# Designing a minibinder against a bacterial DUF86 domain-containing protein

The target is a DUF86 domain-containing protein from bacteria.

Target sequence: MTLKEKVSRKLENLKEYVGYLKGYQSRTIEDLKRDPTLRGAVERYLHLSAECVIDVAEIMISELSLRKPEEYKESIDILGEVGIIPDEFAFHFSPVAGFRNILVHEYAKIDLAEVHRHLQKDLGDFEKFSKYIIDYLNKIT

Starting binder sequence: SKLERYISIFEDMDFSGAPREMIVDQVRMMLRLLGIEEDSEKFKEVMAEVRRIAEESEAENQEVVEMIAEVLRRQLQ

The two are predicted to dock like this:
Amino acid sequence: MTLKEKVSRKLENLKEYVGYLKGYQSRTIEDLKRDPTLRGAVERYLHLSAECVIDVAEIMISELSLRKPEEYKESIDILGEVGIIPDEFAFHFSPVAGFRNILVHEYAKIDLAEVHRHLQKDLGDFEKFSKYIIDYLNKIT
Amino acid sequence: SKLERYISIFEDMDFSGAPREMIVDQVRMMLRLLGIEEDSEKFKEVMAEVRRIAEESEAENQEVVEMIAEVLRRQLQ
């Protein structure tokens, strides 16, 4: 598969997960407290969305022979450094790597208010990331 | 300026409920994006003060972010 094909598959998955998350935005933090199945779904699709972002960044780093990250959280930094995404957006969005790591490895530290805040405020960032990546891939092809 | 834009973005981030280490990590990334080498004296000095504030302050995360932003303005301008 070409770079564009590999990345496009991941971005299609991201779009699907963000679509599910948008469907949950009408739910309150109290709804999440009272419904562990709903909370689990929100957390899972936030995790899968963050994972798609990191996977895309890693595919691009590898296929474009960019500098290798020394830590898992550098992948977004690198895209900003080379101008694939705007550097101010990279700075704003870089906590997604830390959040993804917490969701995967440190469940006891997950604050429900933080989960609900991501659901309400950060889905646009996933969409911006996808747009920047698509725009870049169209430019180089 | 690029420094002022990064500090403004940092101040506007919502760290409520986040571990203090996420605040420290965000400053580390800011310094990298500003082109400050991790092994430089400037990087080490800034990060030492940022880490001290993040680890020692009993204030809420938002107030800690404000304290750190003031340090960044003093140390990097």

Every structure and binding outcome here is a computed prediction, not a measurement.

## 1. Q26R

Problem: Does Q26R, in helix 2, make the starting design a better binder in the predictions?

Solution: Yes, it does, and this variant becomes the working design. Gln26 rests against target Phe91 and Pro95 and hydrogen-bonds to Ser94 and the Phe91 backbone. Arg26 trades these contacts for a salt bridge with target Asp77. The long, positive side chain probably helps by reaching an acidic patch.

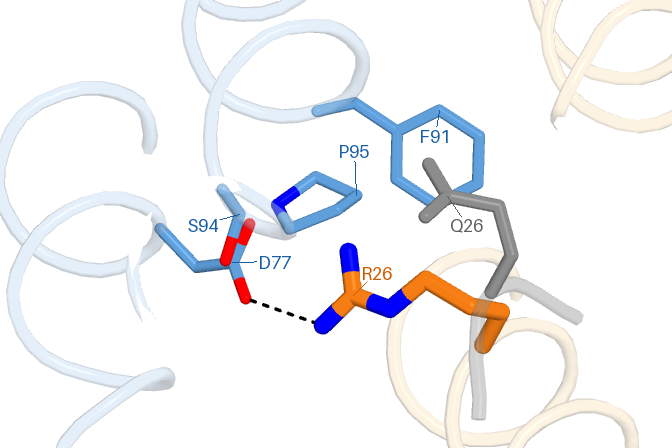
Q26R, with the old side chain in gray, the new one in orange, and target Asp77, Phe91, Ser94 and Pro95 in blue. Each close-up shows one of several predicted models, with close polar atoms joined by dashes; a bond that most other predictions lack is treated as absent in the text.

## 2. Y6R and R26E

Problem: Are Y6R in helix 1 and R26E in helix 2 together expected to increase affinity?

Solution: No; a large decrease is expected, and both are discarded. Tyr6 hydrogen-bonds to target Asp87 and touches Glu88 and Phe91, while binder Arg26 pairs with target Asp77. The variant cannot be placed reliably, so its contacts are unknown. Glu26 may repel Asp77, but the two effects cannot be separated.

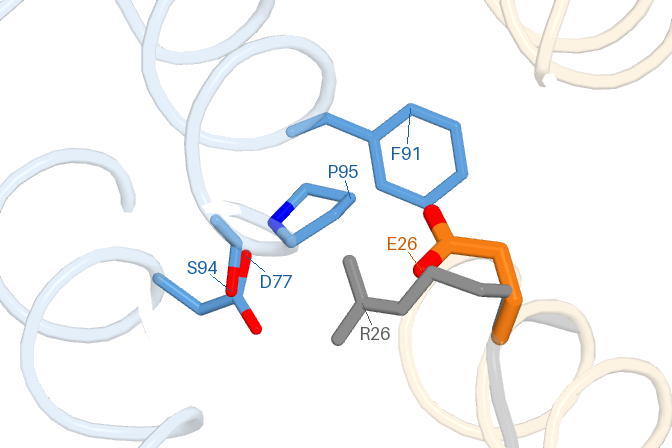
R26E overlaid on the working design's pose, with target Asp77, Phe91, Ser94 and Pro95.

## 3. M29Y

Problem: Would you expect M29Y, in helix 2, to loosen the binder's hold?

Solution: Yes, the predicted hold loosens, so the edit is dropped. Met29 lies against target Glu74 and Asp77. Tyr29 touches target Asp77 and Phe91 and hydrogen-bonds to the Asp77 backbone. Other contacts appear elsewhere, but binder Lys2 loses its salt bridge to target Asp87. The bulky ring may shift how the whole binder sits.

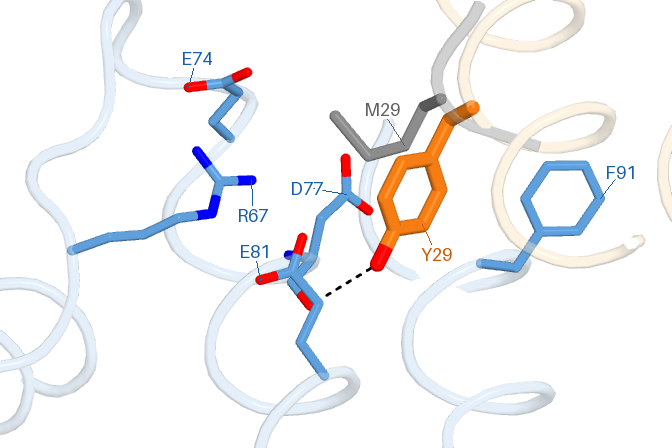
M29Y with target Glu74, Asp77 and Phe91.

## 4. Y6K and L33F

Problem: Say whether Y6K in helix 1, combined with L33F in helix 2, raises predicted binding.

Solution: It doesn't; the pair lowers it and is set aside. Lys6 forms a salt bridge with target Asp87 but gives up the tyrosine's packing against Glu88 and Phe91, and binder Lys2 loses its own bridge. Phe33 keeps leucine's contacts with target Glu81 and Phe91 and adds Asp77, Gly80 and Asp87. Either the missing ring at position 6 or crowding at position 33 could be responsible.

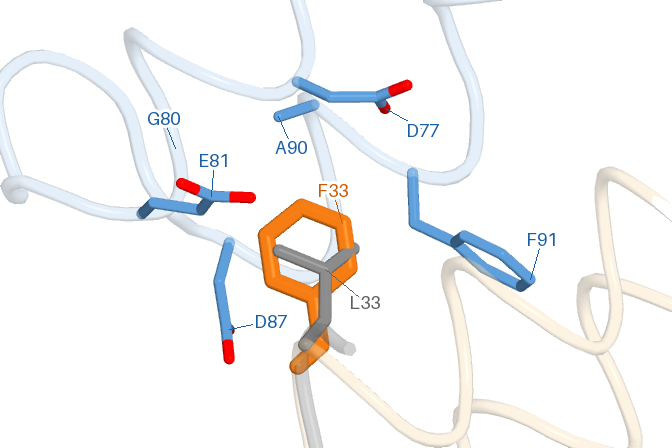
L33F with target Asp77, Gly80, Glu81, Asp87 and Phe91.

## 5. R26M

Problem: Does R26M make the working design a better predicted binder?

Solution: No, a worse one, so Arg26 stays. Met26 packs against target Phe91 and Pro95 but cannot replace the salt bridge to Asp77. Binder Arg32 picks up a bridge to that aspartate, apparently without making up the loss. Charge seems more useful than hydrophobic contact at position 26.

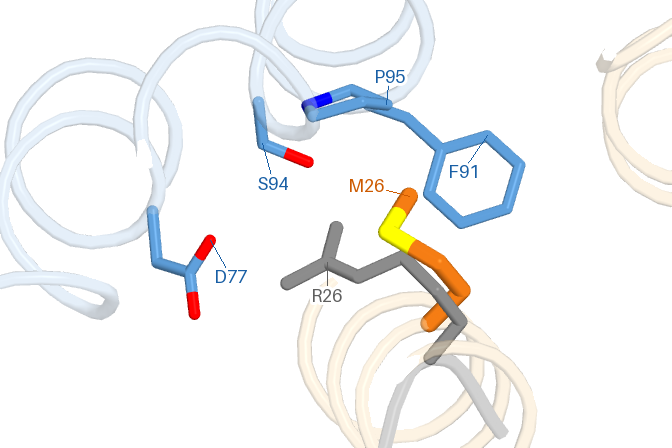
R26M with target Asp77, Phe91, Ser94 and Pro95.

## 6. I9R

Problem: Is I9R, in helix 1, expected to increase affinity for the target?

Solution: No; a large decrease is expected, and Ile9 is retained. Isoleucine nestles against the rings of target Phe91 and His92, whereas the arginine variant yields no dependable bound arrangement. A likely reason is the cost of forcing a long, charged group into a site suited to nonpolar packing.

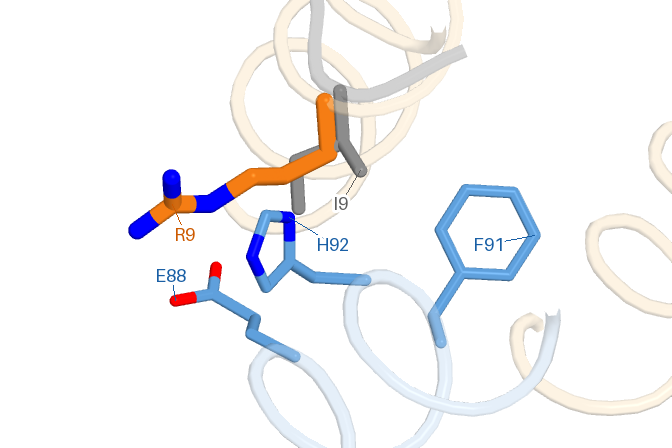
I9R with target Glu88, Phe91 and His92.

## 7. K2N

Problem: Would you expect K2N, near the start of helix 1, to loosen the hold?

Solution: No, the modelled hold is about the same, and the working design keeps Lys2. Its salt bridge with target Asp87 disappears, and Asn2 finds no lasting partner. Among other shifts, binder Arg26 gains a hydrogen bond to the backbone of target Phe91. The Lys2 bridge appears dispensable.

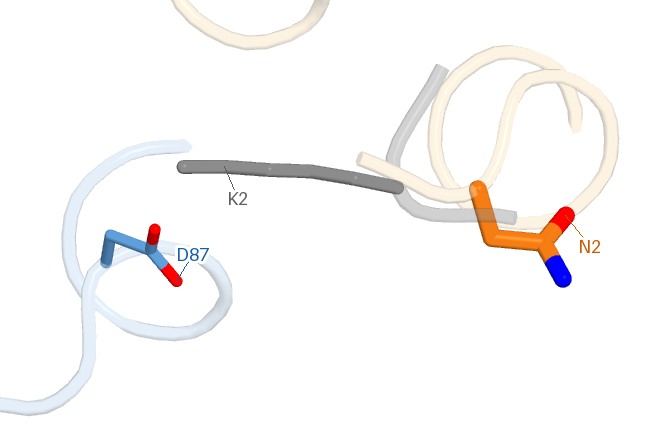
K2N with target Asp87.

## 8. Y6F

Problem: Say whether Y6F, in helix 1, raises predicted binding.

Solution: It does, and Phe6 joins the working design. Removing the hydroxyl removes the hydrogen bond to target Asp87, but the ring now packs against that residue as well as Glu88 and Phe91. Binder Arg26 also gains a hydrogen bond to target Ser94, while binder Asp14 loses its bridge to target Arg117. The ring seems to be what matters; the hydroxyl may not repay the cost of leaving water.

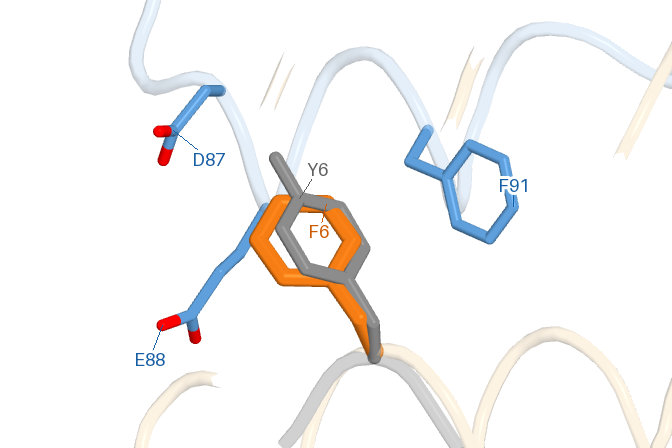
Y6F with target Asp87, Glu88 and Phe91.

## 9. M22E

Problem: Does M22E, in helix 2, make for a better binder in the predictions?

Solution: Yes, it does, and the edit is carried forward. Met22 only grazes target Lys73, whereas Glu22 forms a salt bridge with it. Turning a marginal contact into a pairing of opposite charges plausibly explains the gain.

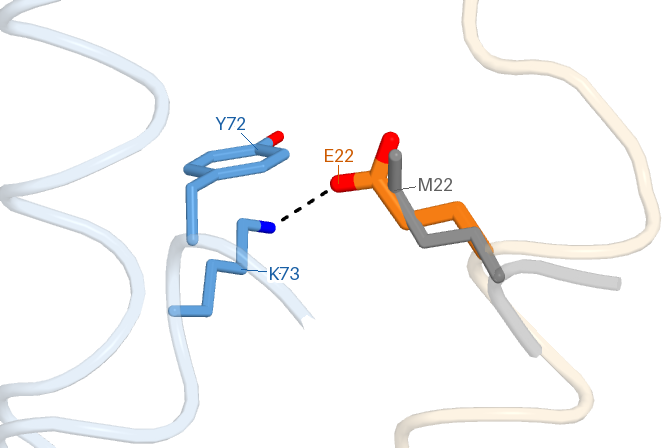
M22E with target Tyr72 and Lys73.

## 10. R26Q

Problem: Is R26Q, which restores the starting residue, expected to increase affinity now?

Solution: No; a large decrease is expected, so Arg26 remains. Gln26 preserves the hydrogen bond to target Ser94 and touches Phe91, but loses the salt bridge with Asp77. Binder Arg32 also switches its bridge from target Glu81 to Glu74. Since the Ser94 bond survives, the lost Asp77 pairing is the likeliest cause.

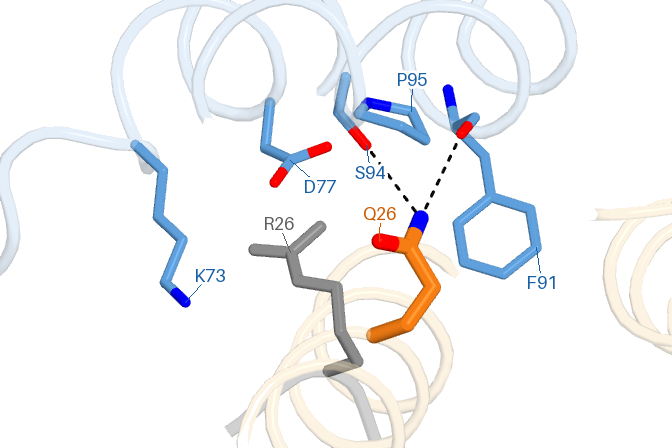
R26Q with target Asp77, Phe91 and Ser94.

## 11. L33H and V71A

Problem: Would you expect L33H in helix 2, together with V71A in helix 4, to loosen the hold?

Solution: No, the predicted hold is essentially unchanged, and neither edit is adopted. Leu33 touches target Glu81 and Phe91. His33 keeps the Phe91 contact, meets target Asp87 and hydrogen-bonds to Asp77. Binder position 71 makes no persistent target contact as valine or alanine. Position 33 may tolerate some polarity, though the edits could offset each other.

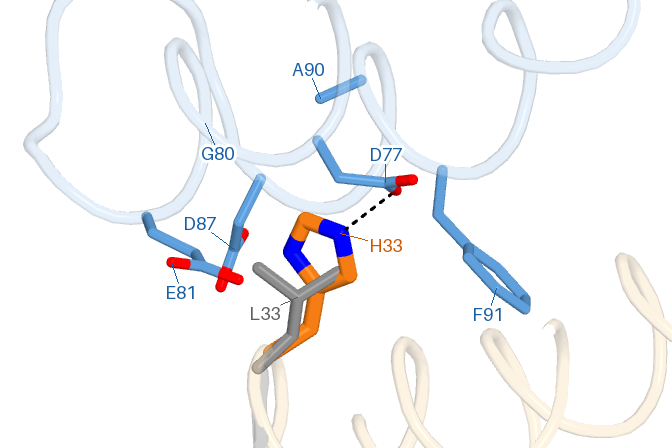
L33H with target Asp77, Glu81, Asp87 and Phe91.

## 12. D25S and M29A

Problem: Say whether combining D25S and M29A, both in helix 2, raises predicted binding.

Solution: It does, and both enter the working design. Asp25 sits near target Glu71, another negative charge, while Ser25 hydrogen-bonds to it. Met29 packs against target Glu74 and Asp77, while the small Ala29 only brushes Asp77 and Phe91. Binder Arg26 gains contact with target Lys73, and binder Leu33 with target Gly80. Relief of repulsion and a closer fit are both plausible, but neither edit is tested alone.

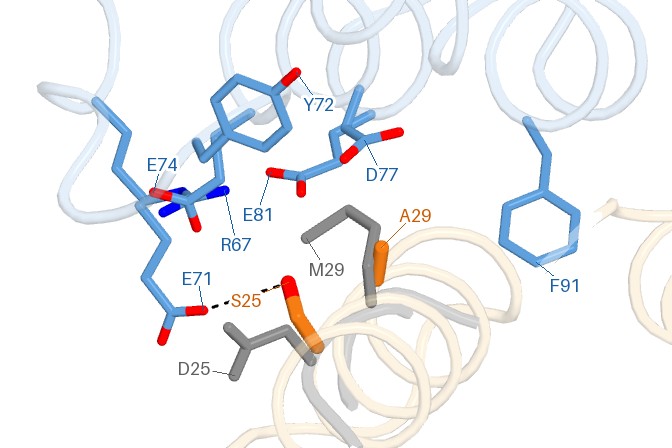
M29A and D25S with target Glu71, Glu74, Asp77 and Phe91.

## 13. R26L

Problem: Does R26L make the working design a better predicted binder?

Solution: No, a far worse one, and the edit is rejected. Arg26 now lies against target Lys73, bridges to Asp77 and hydrogen-bonds to Ser94. Leu26 touches only target Phe91. As with methionine, nonpolar packing seems a poor substitute for arginine's reach and charge.

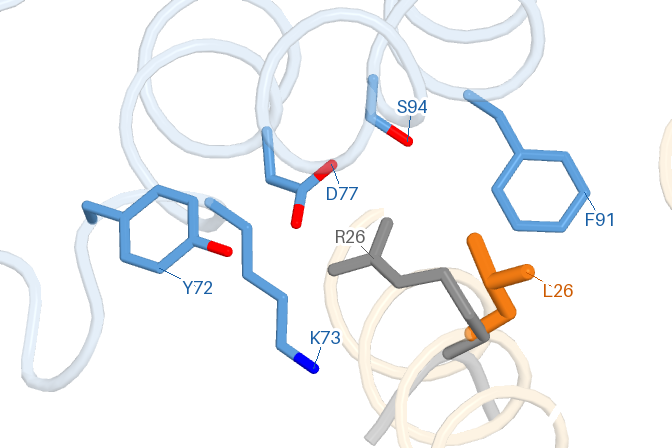
R26L with target Lys73, Asp77, Phe91 and Ser94.

## 14. R5K

Problem: Is R5K, in helix 1, expected to increase affinity?

Solution: No; little change is expected, and Arg5 stays. Arginine both leans against target Glu88 and forms a salt bridge with it. Lys5 keeps the packing and the positive charge without the bridge, which suggests that this particular bridge adds little.

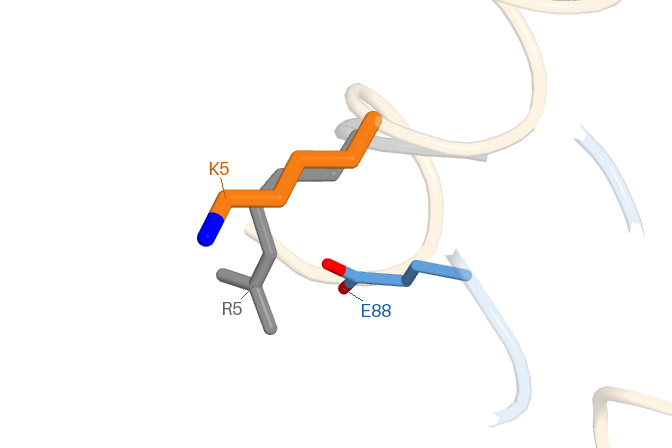
R5K with target Glu88.

## 15. M13F

Problem: Would you expect M13F, in the loop after helix 1, to loosen the hold?

Solution: No, the computed hold is much the same, so the working design keeps Met13. Both side chains touch target Phe91, and Phe13 also reaches Pro95. There appears to be room for a larger hydrophobic group, though the added contact brings no evident benefit.

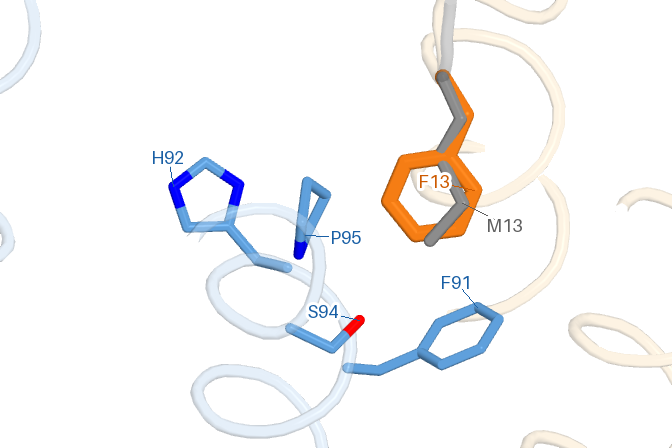
M13F with target Phe91, His92, Ser94 and Pro95.

## 16. M30K

Problem: Say whether M30K, in helix 2, raises predicted binding.

Solution: It doesn't; it lowers it sharply, and Met30 is kept. Methionine lies against target Phe91, while the lysine variant gives no trustworthy model of the complex. Lysine is similarly long and flexible, so the probable difficulty is burying its charge in the nonpolar cluster around that ring.

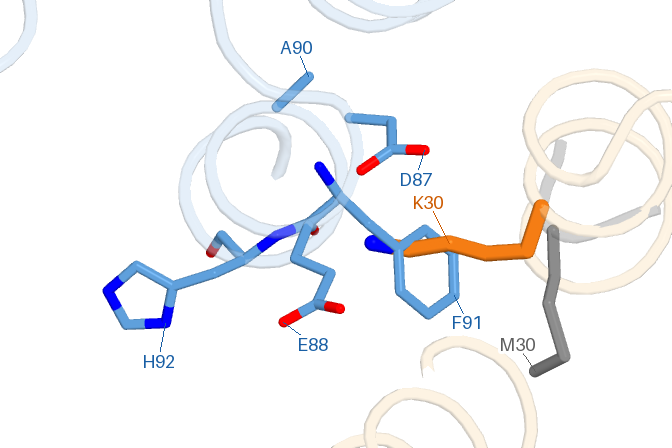
M30K overlaid on the working design's pose, with target Asp87, Ala90 and Phe91.

## What this target wants from a binder

The best design is variant 12, which carries Y6F, M22E, D25S, Q26R and M29A. It is predicted to bind far better than the starting design, and its interface is modelled with confidence.

Final binder sequence: SKLERFISIFEDMDFSGAPREEIVSRVRAMLRLLGIEEDSEKFKEVMAEVRRIAEESEAENQEVVEMIAEVLRRQLQ

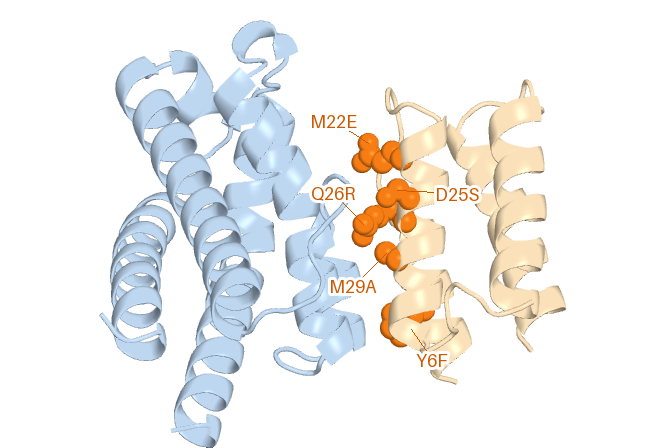
The final complex, with the target in pale blue, the binder in pale orange and side chains that differ from the start as orange spheres.

The predictions favor a nonpolar cluster around target Phe91, supplied by binder Phe6, Ile9, Phe10, Met13, Met30 and Leu33. Phenylalanine does better than tyrosine at position 6, and position 13 accepts methionine or phenylalanine. Histidine is tolerated at position 33, at least alongside V71A.

Beside this cluster, they favor arginine at binder position 26, reaching target Asp77 and Ser94, and glutamate at binder position 22, pairing with target Lys73. A small, neutral polar residue at binder position 25 and a small residue at 29 are favored as a pair. The salt bridges from binder Lys2 and Arg5 appear less important, since either can be lost with little predicted effect.

The predictions argue against positive charge at binder positions 9 and 30, a bulky tyrosine at 29, and replacing Arg26 with glutamine, methionine or leucine. Positive charge at position 6 is also suspect, although it appears only alongside other edits.